# A helical minibinder on a CopG family regulator

The binder covered a helical surface of a CopG family transcriptional regulator from Boseongicola, where a long hydrophobic strip ran between acidic side chains. The binder, 63 residues long, laid its second helix along this strip while its first helix touched one edge. All structures and outcomes here were computed rather than measured, so the predicted effects on binding may be mistaken.

Target sequence: MGKMDSVVHFRPVEMIFVDAEHLLGLAKDRGVSRAEFIAFAALEEIVERLTSVEAAWRAGEFRRLAKVARSLVGMSEQMGLQTVAIVAGMVASVAETNDHAALAALVARLVRVGEGSLDAFGDLAHLRS

Starting binder sequence: SEEIRALEERHERIRAQLTEEAERARRRREEEGDEDAEEDELSLRRKLRLADSLYPVFKAILQ

Predicted starting complex, target first:
């Protein structure tokens, strides 16, 4: 069995990388029920931070934005959300600079990639039938 | 099959809970003008999408 699809195509064509092998490994190590509980709890935290990035940007709270974006990098890497982690790192690196045009673009991209990642697992599961 | 049933029951419980919480947040936003409720509602709706996306993955692993 090859690894589950780590690329999900969207319109427009933004490549989103989700490494579902992390979930499979967790299930082999801990059993499926516990793995689902652990994965869902971690991904809930990611959803909260994604939403907080968006809110901090709208409020002009750039120090908070940087802090939340940095927390997203580690959490996303641990869960196999590779594209989210990459874009969150770019947001964190720009958040406290004067380049607010670049920041606006990167926040928009982070939201777009994060939204796409929420659905990516369901798409991968259908390939097994 | 006991494992699949357990996953299904947990998924249905999570969906029901998140739906109820999201509706409470929606009412606060619309009826009470609570701007913090908008962020809460969005987060809860995203968690609902997440729950629906993850359930089939773990069900497929069991099959």
């Amino acid at each position: 069995m090859g690894k589950m699809d780590s690329v999900v195509h969207f319109r427009p064509v933004e490549m989103i990388f989700v490494d579902a092998e992390h979930l499979l490994g967790l299930a082999k190590d801990r059993g499926v029920s516990r793995a689902e509980f652990i994965a869902f709890a971690a991904l809930e935290e990611i959803v909260e931070r994604l939403t907080s990035v968006e809110a901090a940007w709208r409020a002009g709270e750039f120090r908070r934005l940087a802090k939340v974006a940095r927390s997203l990098v580690g959490m996303s890497e641990q869960m196999g959300l590779q594209t989210v982690a990459i874009v969150a790192g770019m947001v964190a690196s720009v958040a406290e600079t004067n380049d607010h045009a670049a920041l606006a673009a990167l926040v928009a991209r982070l939201v777009r990639v994060g939204e796409g990642s929420l659905d990516a697992f369901g798409d991968l599961a259908h390939l097994r039938s | 099959s006991e494992e699949i049933r357990a996953l299904e029951e947990r998924h249905e419980r999570i969906r029901a809970q998140l739906t109820e919480e999201a509706e409470r947040a929606r009412r606060r936003r619309e009826e009470e003008g609570d701007e913090d409720a908008e962020e809460d509602e969005l987060s809860l709706r995203r968690k609902l999408r997440l729950a629906d996306s993850l359930y089939p993955v773990f069900k497929a692993i069991l099959q």

At the outset, the binder's Leu50, Leu54 and Val57 covered the target's Phe40, Leu43 and Phe121, and its Phe58 lay among target residues Leu23, Val32, Ala35, Glu36 and Ala39. Binder residues Arg10, Arg46, Lys47 and Arg49 paired with the surrounding carboxylates. Each round changed the baseline, meaning the best design up to that point, and was compared with it. All changes were made in the binder.

## The Ala55 edge and the Glu115 patch

Round 1, p.Glu39Ile/p.Pro56Arg, came out ahead in the prediction. Glu39 had rested against the target's Ala55, and isoleucine kept that contact while reaching Arg58, offering a nonpolar surface to a methyl group and an arginine's stem. Position 56 only grazed the target before and after, but removing a proline may have steadied helix 2. Neither change could be credited alone, and both entered the baseline.

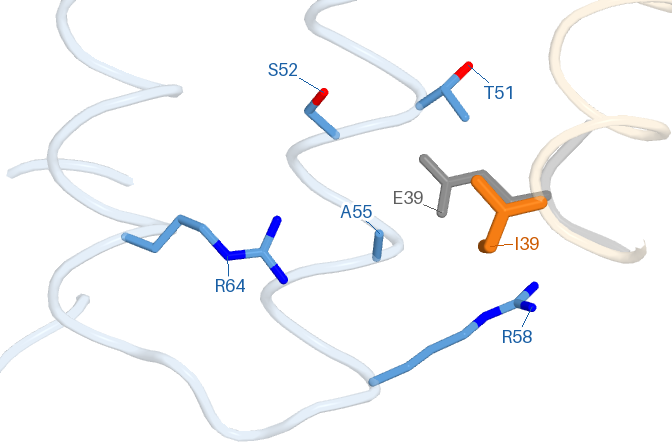
The p.Glu39Ile change is shown near target Thr51, Ala55 and Arg58, with the old side chain gray, the new one orange and target residues blue. Each close-up shows one of several predicted models, with close polar atoms joined by dashes; the discussion ignores those that don't recur across predictions.

In round 2, p.Arg46Phe/p.Phe58Leu left the prediction about level, and the baseline stood. Arg46 had lain across the target's Val47, Glu115 and Leu118, hydrogen-bonding to Thr51 and forming salt bridges with Glu54 and Glu115. Phenylalanine gave up the polar bonds but added contact with target Leu50 and Val111. Leu58 retained only Val32 and Glu36 from the pocket Phe58 had filled, so a gain at one site might have masked a loss at the other.

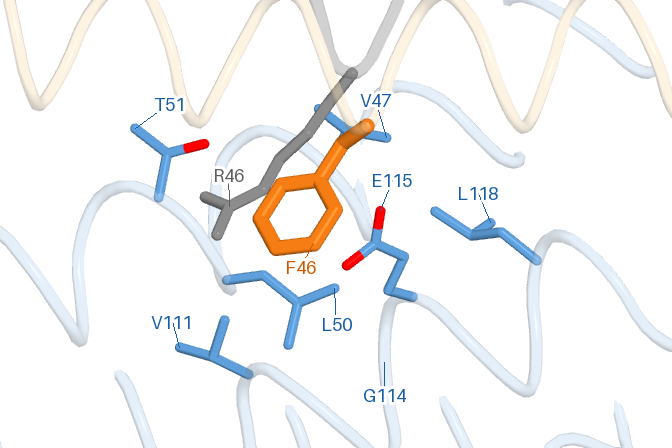
The p.Arg46Phe change appears among target Val47, Leu50, Val111, Glu115 and Leu118.

Round 3 tried p.Arg46Lys/p.Leu54Ile, which fell far behind in the prediction. Lysine kept the bridge to the target's Glu115 but lost Glu54 and Thr51, its single amino group lacking arginine's spread of donors. Ile54 exchanged target Ala39 and Phe121 for Glu36 and Leu43. Both changes looked conservative, yet either could have spoiled a close fit.

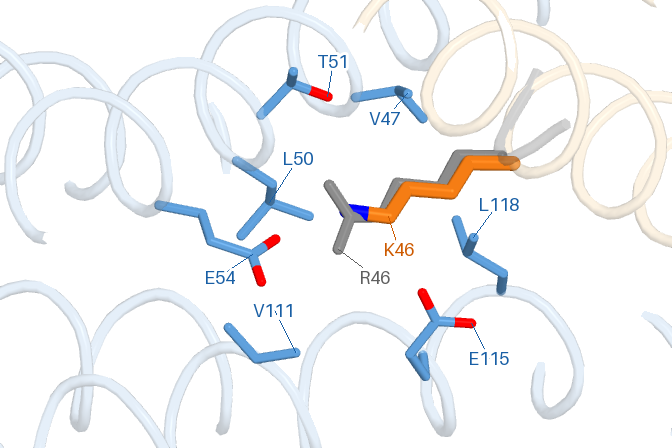
The p.Arg46Lys change is drawn with target Thr51, Glu54, Glu115 and Leu118.

## The hydrophobic floor and its rim

With p.Ala51Leu/p.Val57Leu, round 4 came out roughly even in the prediction and was not adopted. Leu51 met the target's Phe40 as alanine had, and Leu57 met Phe121 as valine had. The larger side chains apparently fitted but found no new partners.

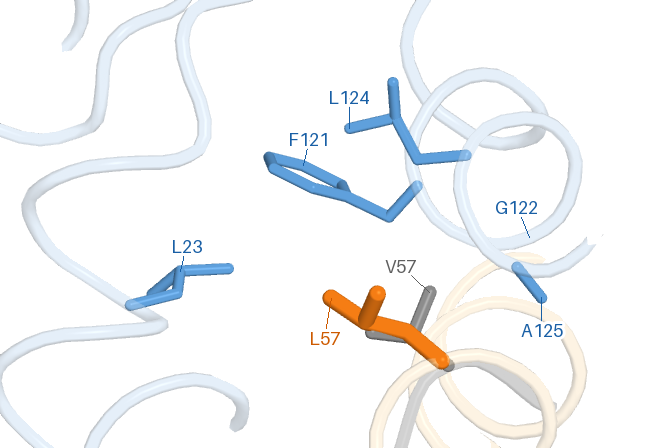
The p.Val57Leu change is shown beside target Leu23, Phe121 and Leu124.

The prediction put round 5, p.Ile39Met/p.Leu50Phe, behind the baseline. Met39 touched the target's Thr51 instead of Ala55 and Arg58. Phe50 kept Leu43 and reached Val47, Leu118 and Phe121, but left Phe40, while the binder's Lys47 lost its bridge to Glu44. The ring may have displaced its neighbors, although the methionine could equally have been responsible.

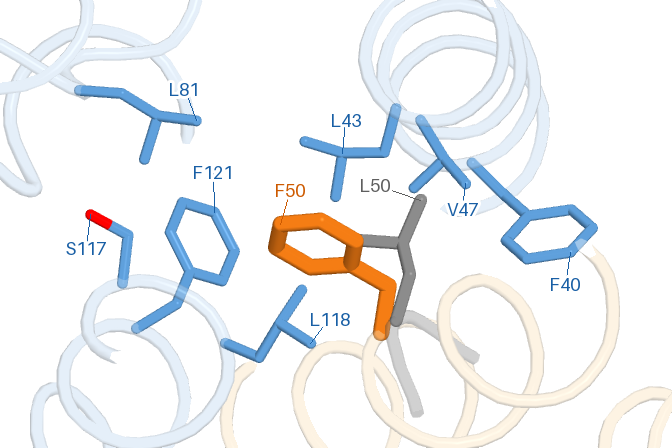
The p.Leu50Phe change sits among target Phe40, Leu43, Val47, Leu118 and Phe121.

Round 6, p.Arg10Phe/p.Ile61Met, made little predicted difference, so the baseline stayed. Phe10 lay against the target's Glu36 and Phe37, giving up arginine's salt bridge to Glu36. Met61 kept target Leu24 and traded Ala27 for Leu23, an exchange of one nonpolar contact for another that suggested some latitude at this end.

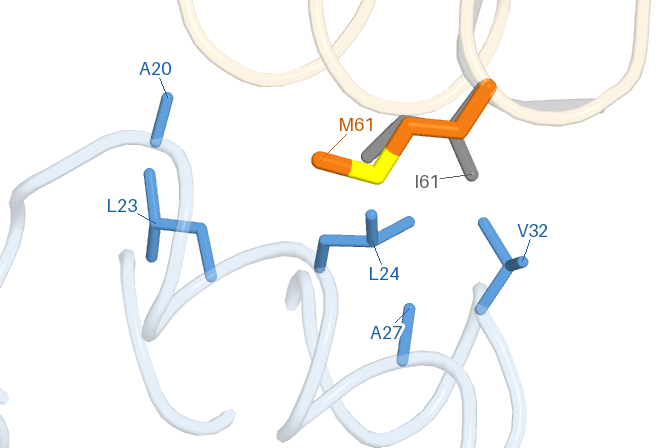
The p.Ile61Met change is shown near target Leu23, Leu24 and Ala27.

## The acidic flanks

In round 7, p.Arg10Trp/p.Arg46Thr came out far behind in the prediction. Trp10 touched the target's Glu36 and Phe40 but could form no salt bridge. Thr46 reached only Val47, and the binder's Arg49 lost its hydrogen bond to the Glu115 backbone. Threonine was probably too short to replace either arginine's polar bonds or its broad cover, though tryptophan's share remained unknown.

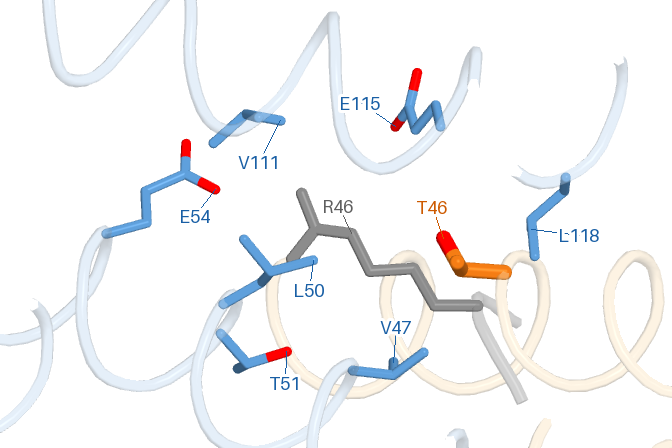
The p.Arg46Thr change appears with target Val47, Thr51, Glu54, Glu115 and Leu118.

Round 8 brought p.Lys47Gly/p.Ala51Met and a large drop in the prediction. The binder could not be placed reliably, so there were no new contacts to read. Lys47 had lain on the target's Val47 and bridged Glu44 and Glu48. Glycine removed that side chain and tends to loosen helices, making it the likelier cause, since position 51 had already accepted a bulky leucine beside Phe40.

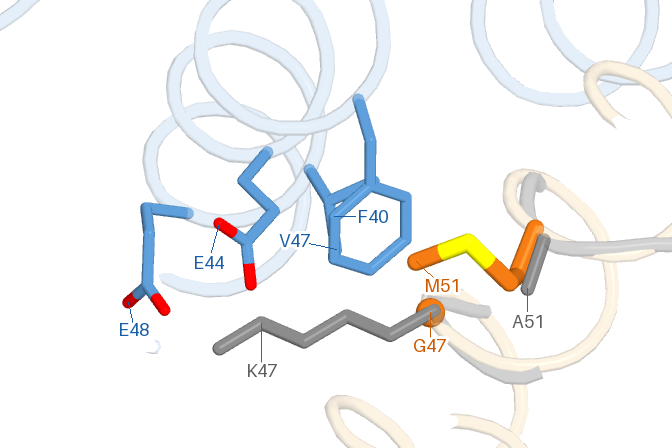
The p.Lys47Gly/p.Ala51Met variant is overlaid on the baseline's pose near target Phe40, Glu44, Val47 and Glu48.

The pair in round 9, p.Arg10Trp/p.Arg46Gly, also landed far behind in the prediction, with no dependable model of the complex. It differed from round 7 only at position 46, where glycine could not offer even threonine's contact with target Val47. The comparison suggested that this side chain helped seat the binder.

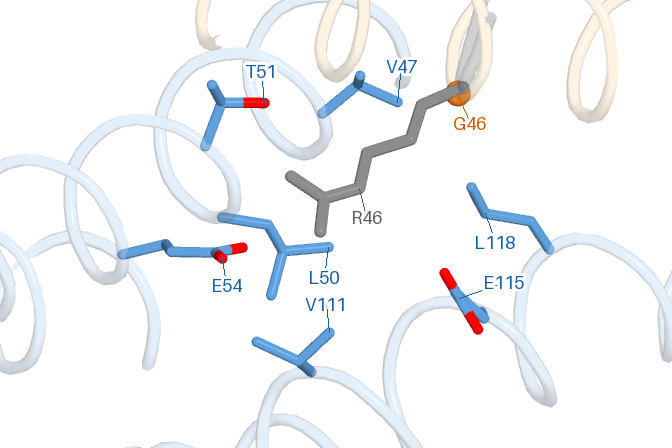
The p.Arg46Gly change is shown facing target Val47, Thr51, Glu54 and Glu115.

For round 10, p.Ser43Ile/p.Val57Ile, the prediction hardly moved, and neither change was kept. Ile43 added the target's Glu48 to serine's contact with Thr51, and Ile57 added Leu23 and Ala125 to Phe121. Meanwhile the binder's Arg46 and Arg49 lay less closely against Glu115, which may have offset the extra nonpolar contact.

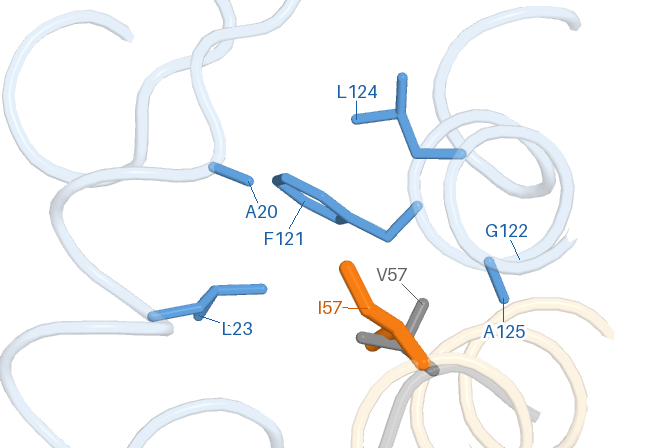
The p.Val57Ile change is drawn near target Leu23, Phe121 and Ala125.

Round 11, p.Leu42Tyr/p.Arg49Asn, trailed by a wide margin in the prediction and yielded no trustworthy placement. Leu42 had only brushed the target's Glu54 and Arg58, whereas Arg49 had bridged Glu115 and Asp119 and bonded to the Glu115 backbone. Short, neutral asparagine seemed ill suited to that acidic site, although a clash from tyrosine could not be excluded.

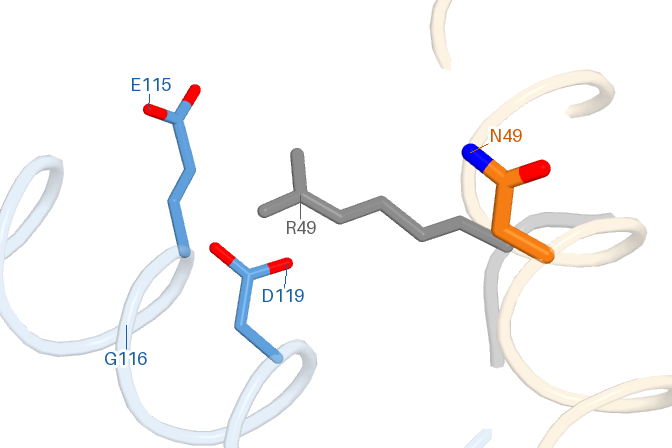
The p.Arg49Asn change is shown opposite target Glu115, Gly116 and Asp119.

## Helix 1 and the Val32 end

Round 12 introduced p.Ile14Lys/p.Glu38Ala and came out ahead in the prediction. Ile14 had made no steady contact in the baseline, while Lys14 lay against the target's Phe40. Ala38 surrendered the glutamate's salt bridge to target Arg58 and made no steady contact itself. The binder's Val57 also gained Leu23. Both changes made the binder less negative, which may have suited this acidic surface, and alanine favors helices. They were carried forward together into the new baseline.

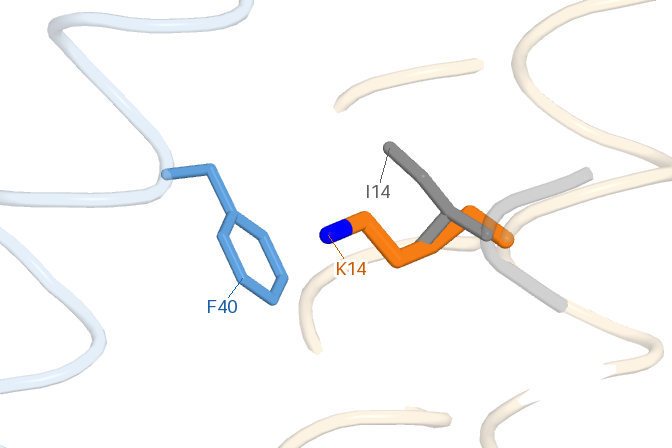
The p.Ile14Lys change appears beside target Phe40.

In round 13, p.Arg10Phe/p.Leu18Phe finished behind in the prediction. Both rings reached the target's Phe40, which Leu18 had only skimmed, and Phe10 also touched Glu36 and Phe37 in place of arginine's Ser33 contact and Glu36 bridge. The binder's Val57 lost Leu23 and Phe121. Since Phe10 had been tolerated in round 6, crowding around Phe40, now with Lys14 present, was a plausible explanation.

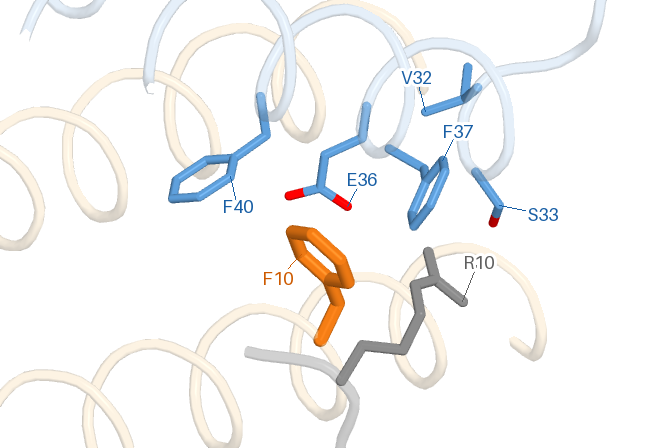
The p.Arg10Phe change is shown with target Ser33, Glu36, Phe37 and Phe40.

Round 14, p.Ala51Val/p.Leu62Lys, likewise came out behind in the prediction. Val51 made fuller contact with the target's Phe40, and Lys62 still touched Val32, though the binder's Val57 lost Leu23 and Leu124. These contacts did not clearly explain the result. Valine's weaker helix preference or a charge beside nonpolar Val32 may have contributed.

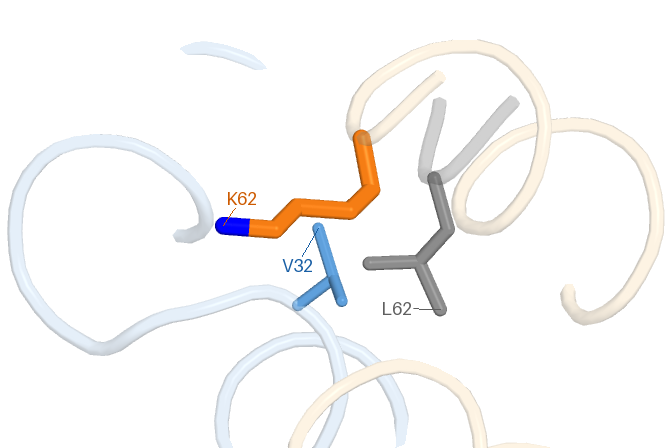
The p.Leu62Lys change is drawn next to target Val32.

## The wall from Glu115 to Phe121

The prediction placed round 15, p.Arg49His/p.Ser53Tyr, far behind. His49 touched the target's Leu118 and hydrogen-bonded to Asp119, but arginine's salt bridges were gone. Ser53 had bonded to the Leu118 backbone, whereas tyrosine lost that bond and lay against Val18 and Phe121. The binder's Leu54 and Val57 both left Phe121, as though the ring had wedged them away.

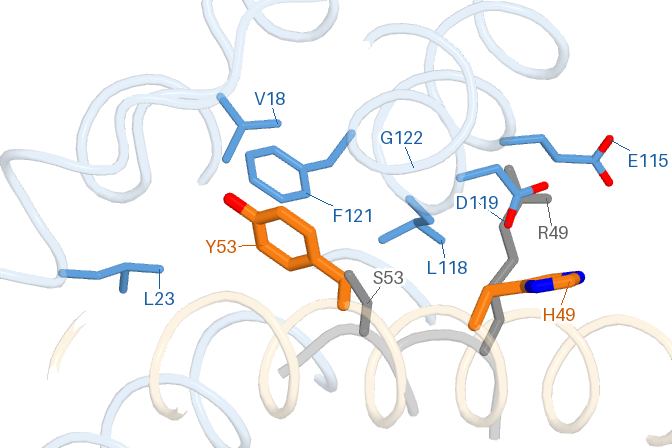
The p.Arg49His/p.Ser53Tyr changes are shown with target Val18, Glu115, Leu118, Asp119 and Phe121.

Round 16, p.Leu7His/p.Ser53Trp, came out far behind in the prediction too. His7 hydrogen-bonded to the target's Glu36, which leucine had scarcely reached, but the binder's Arg10 lost its bridge there. Trp53 lay on target Ala120 and Phe121 without serine's backbone bond, and the binder's Arg46 lost its packing against Glu115 and Leu118. Together with round 15, this suggested little room at position 53.

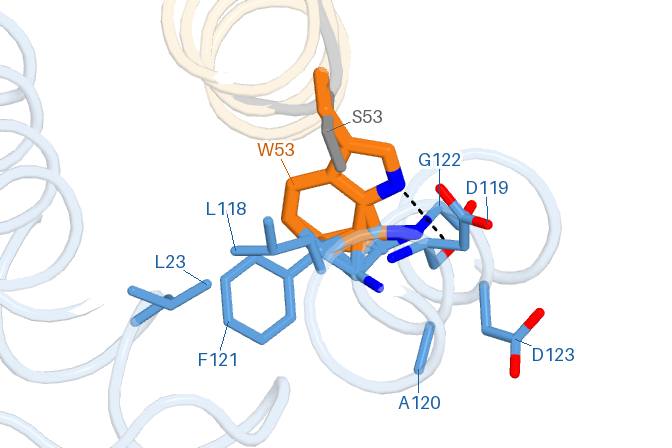
The p.Ser53Trp change appears near target Leu118, Asp119, Ala120 and Phe121.

In round 17, p.Arg46Phe/p.Ala51Pro dropped far behind in the prediction. Phe46 made the same contacts as in round 2, where the design had held level, so suspicion fell on proline. Pro51 touched the target's Phe40 but could not donate a helical backbone hydrogen bond. The binder's Lys47, one turn away, lost Glu44, consistent with a distorted helix.

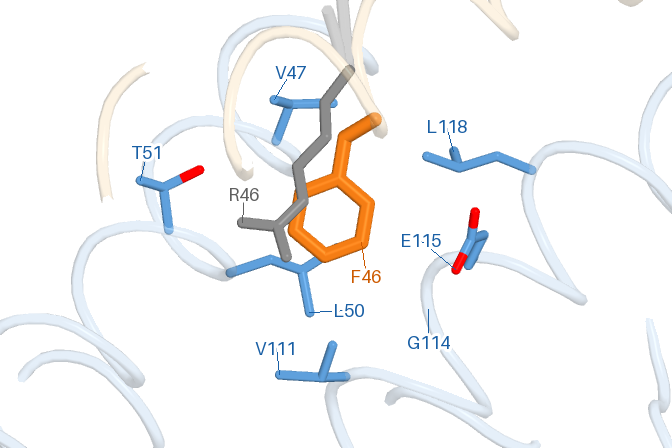
The p.Arg46Phe change is shown against target Val47, Leu50, Val111, Glu115 and Leu118.

## What this surface wants

The best design was the round 12 baseline, p.Ile14Lys/p.Glu38Ala/p.Glu39Ile/p.Pro56Arg relative to the start. It came out ahead of the starting binder in the prediction, with a confidently modelled interface.

Final binder sequence: SEEIRALEERHERKRAQLTEEAERARRRREEEGDEDAAIDELSLRRKLRLADSLYRVFKAILQ

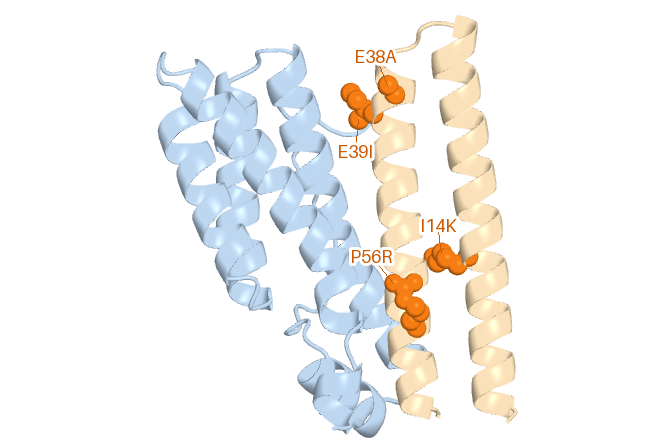
The whole final complex is shown with the target pale blue, the binder pale orange and the side chains that differ from the start as orange spheres.

The predictions favored an unbroken second helix with a nonpolar face: leucines at binder positions 50 and 54 over the target's Phe40, a medium aliphatic residue at 57 against Phe121, and Phe58, Ile61 and Leu62 toward Leu23, Leu24 and Val32. Around that face they favored long basic side chains, with Arg46 at target Glu54 and Glu115, Lys47 at Glu44 and Glu48, and Arg49 at Glu115 and Asp119. Position 46 seemed to need breadth as well as reach, since only phenylalanine replaced arginine in a design that held level. Position 53 suited a small serine able to bond to the target's backbone. At the margins, the favored designs carried Lys14, Ala38, Ile39 and Arg56.

Because every change came paired, the cautions remained inferences. The predictions argued against shortening residues 46, 47 or 49, placing large rings at 53, crowding Phe40 with aromatics, and putting glycine or proline into the binding helix.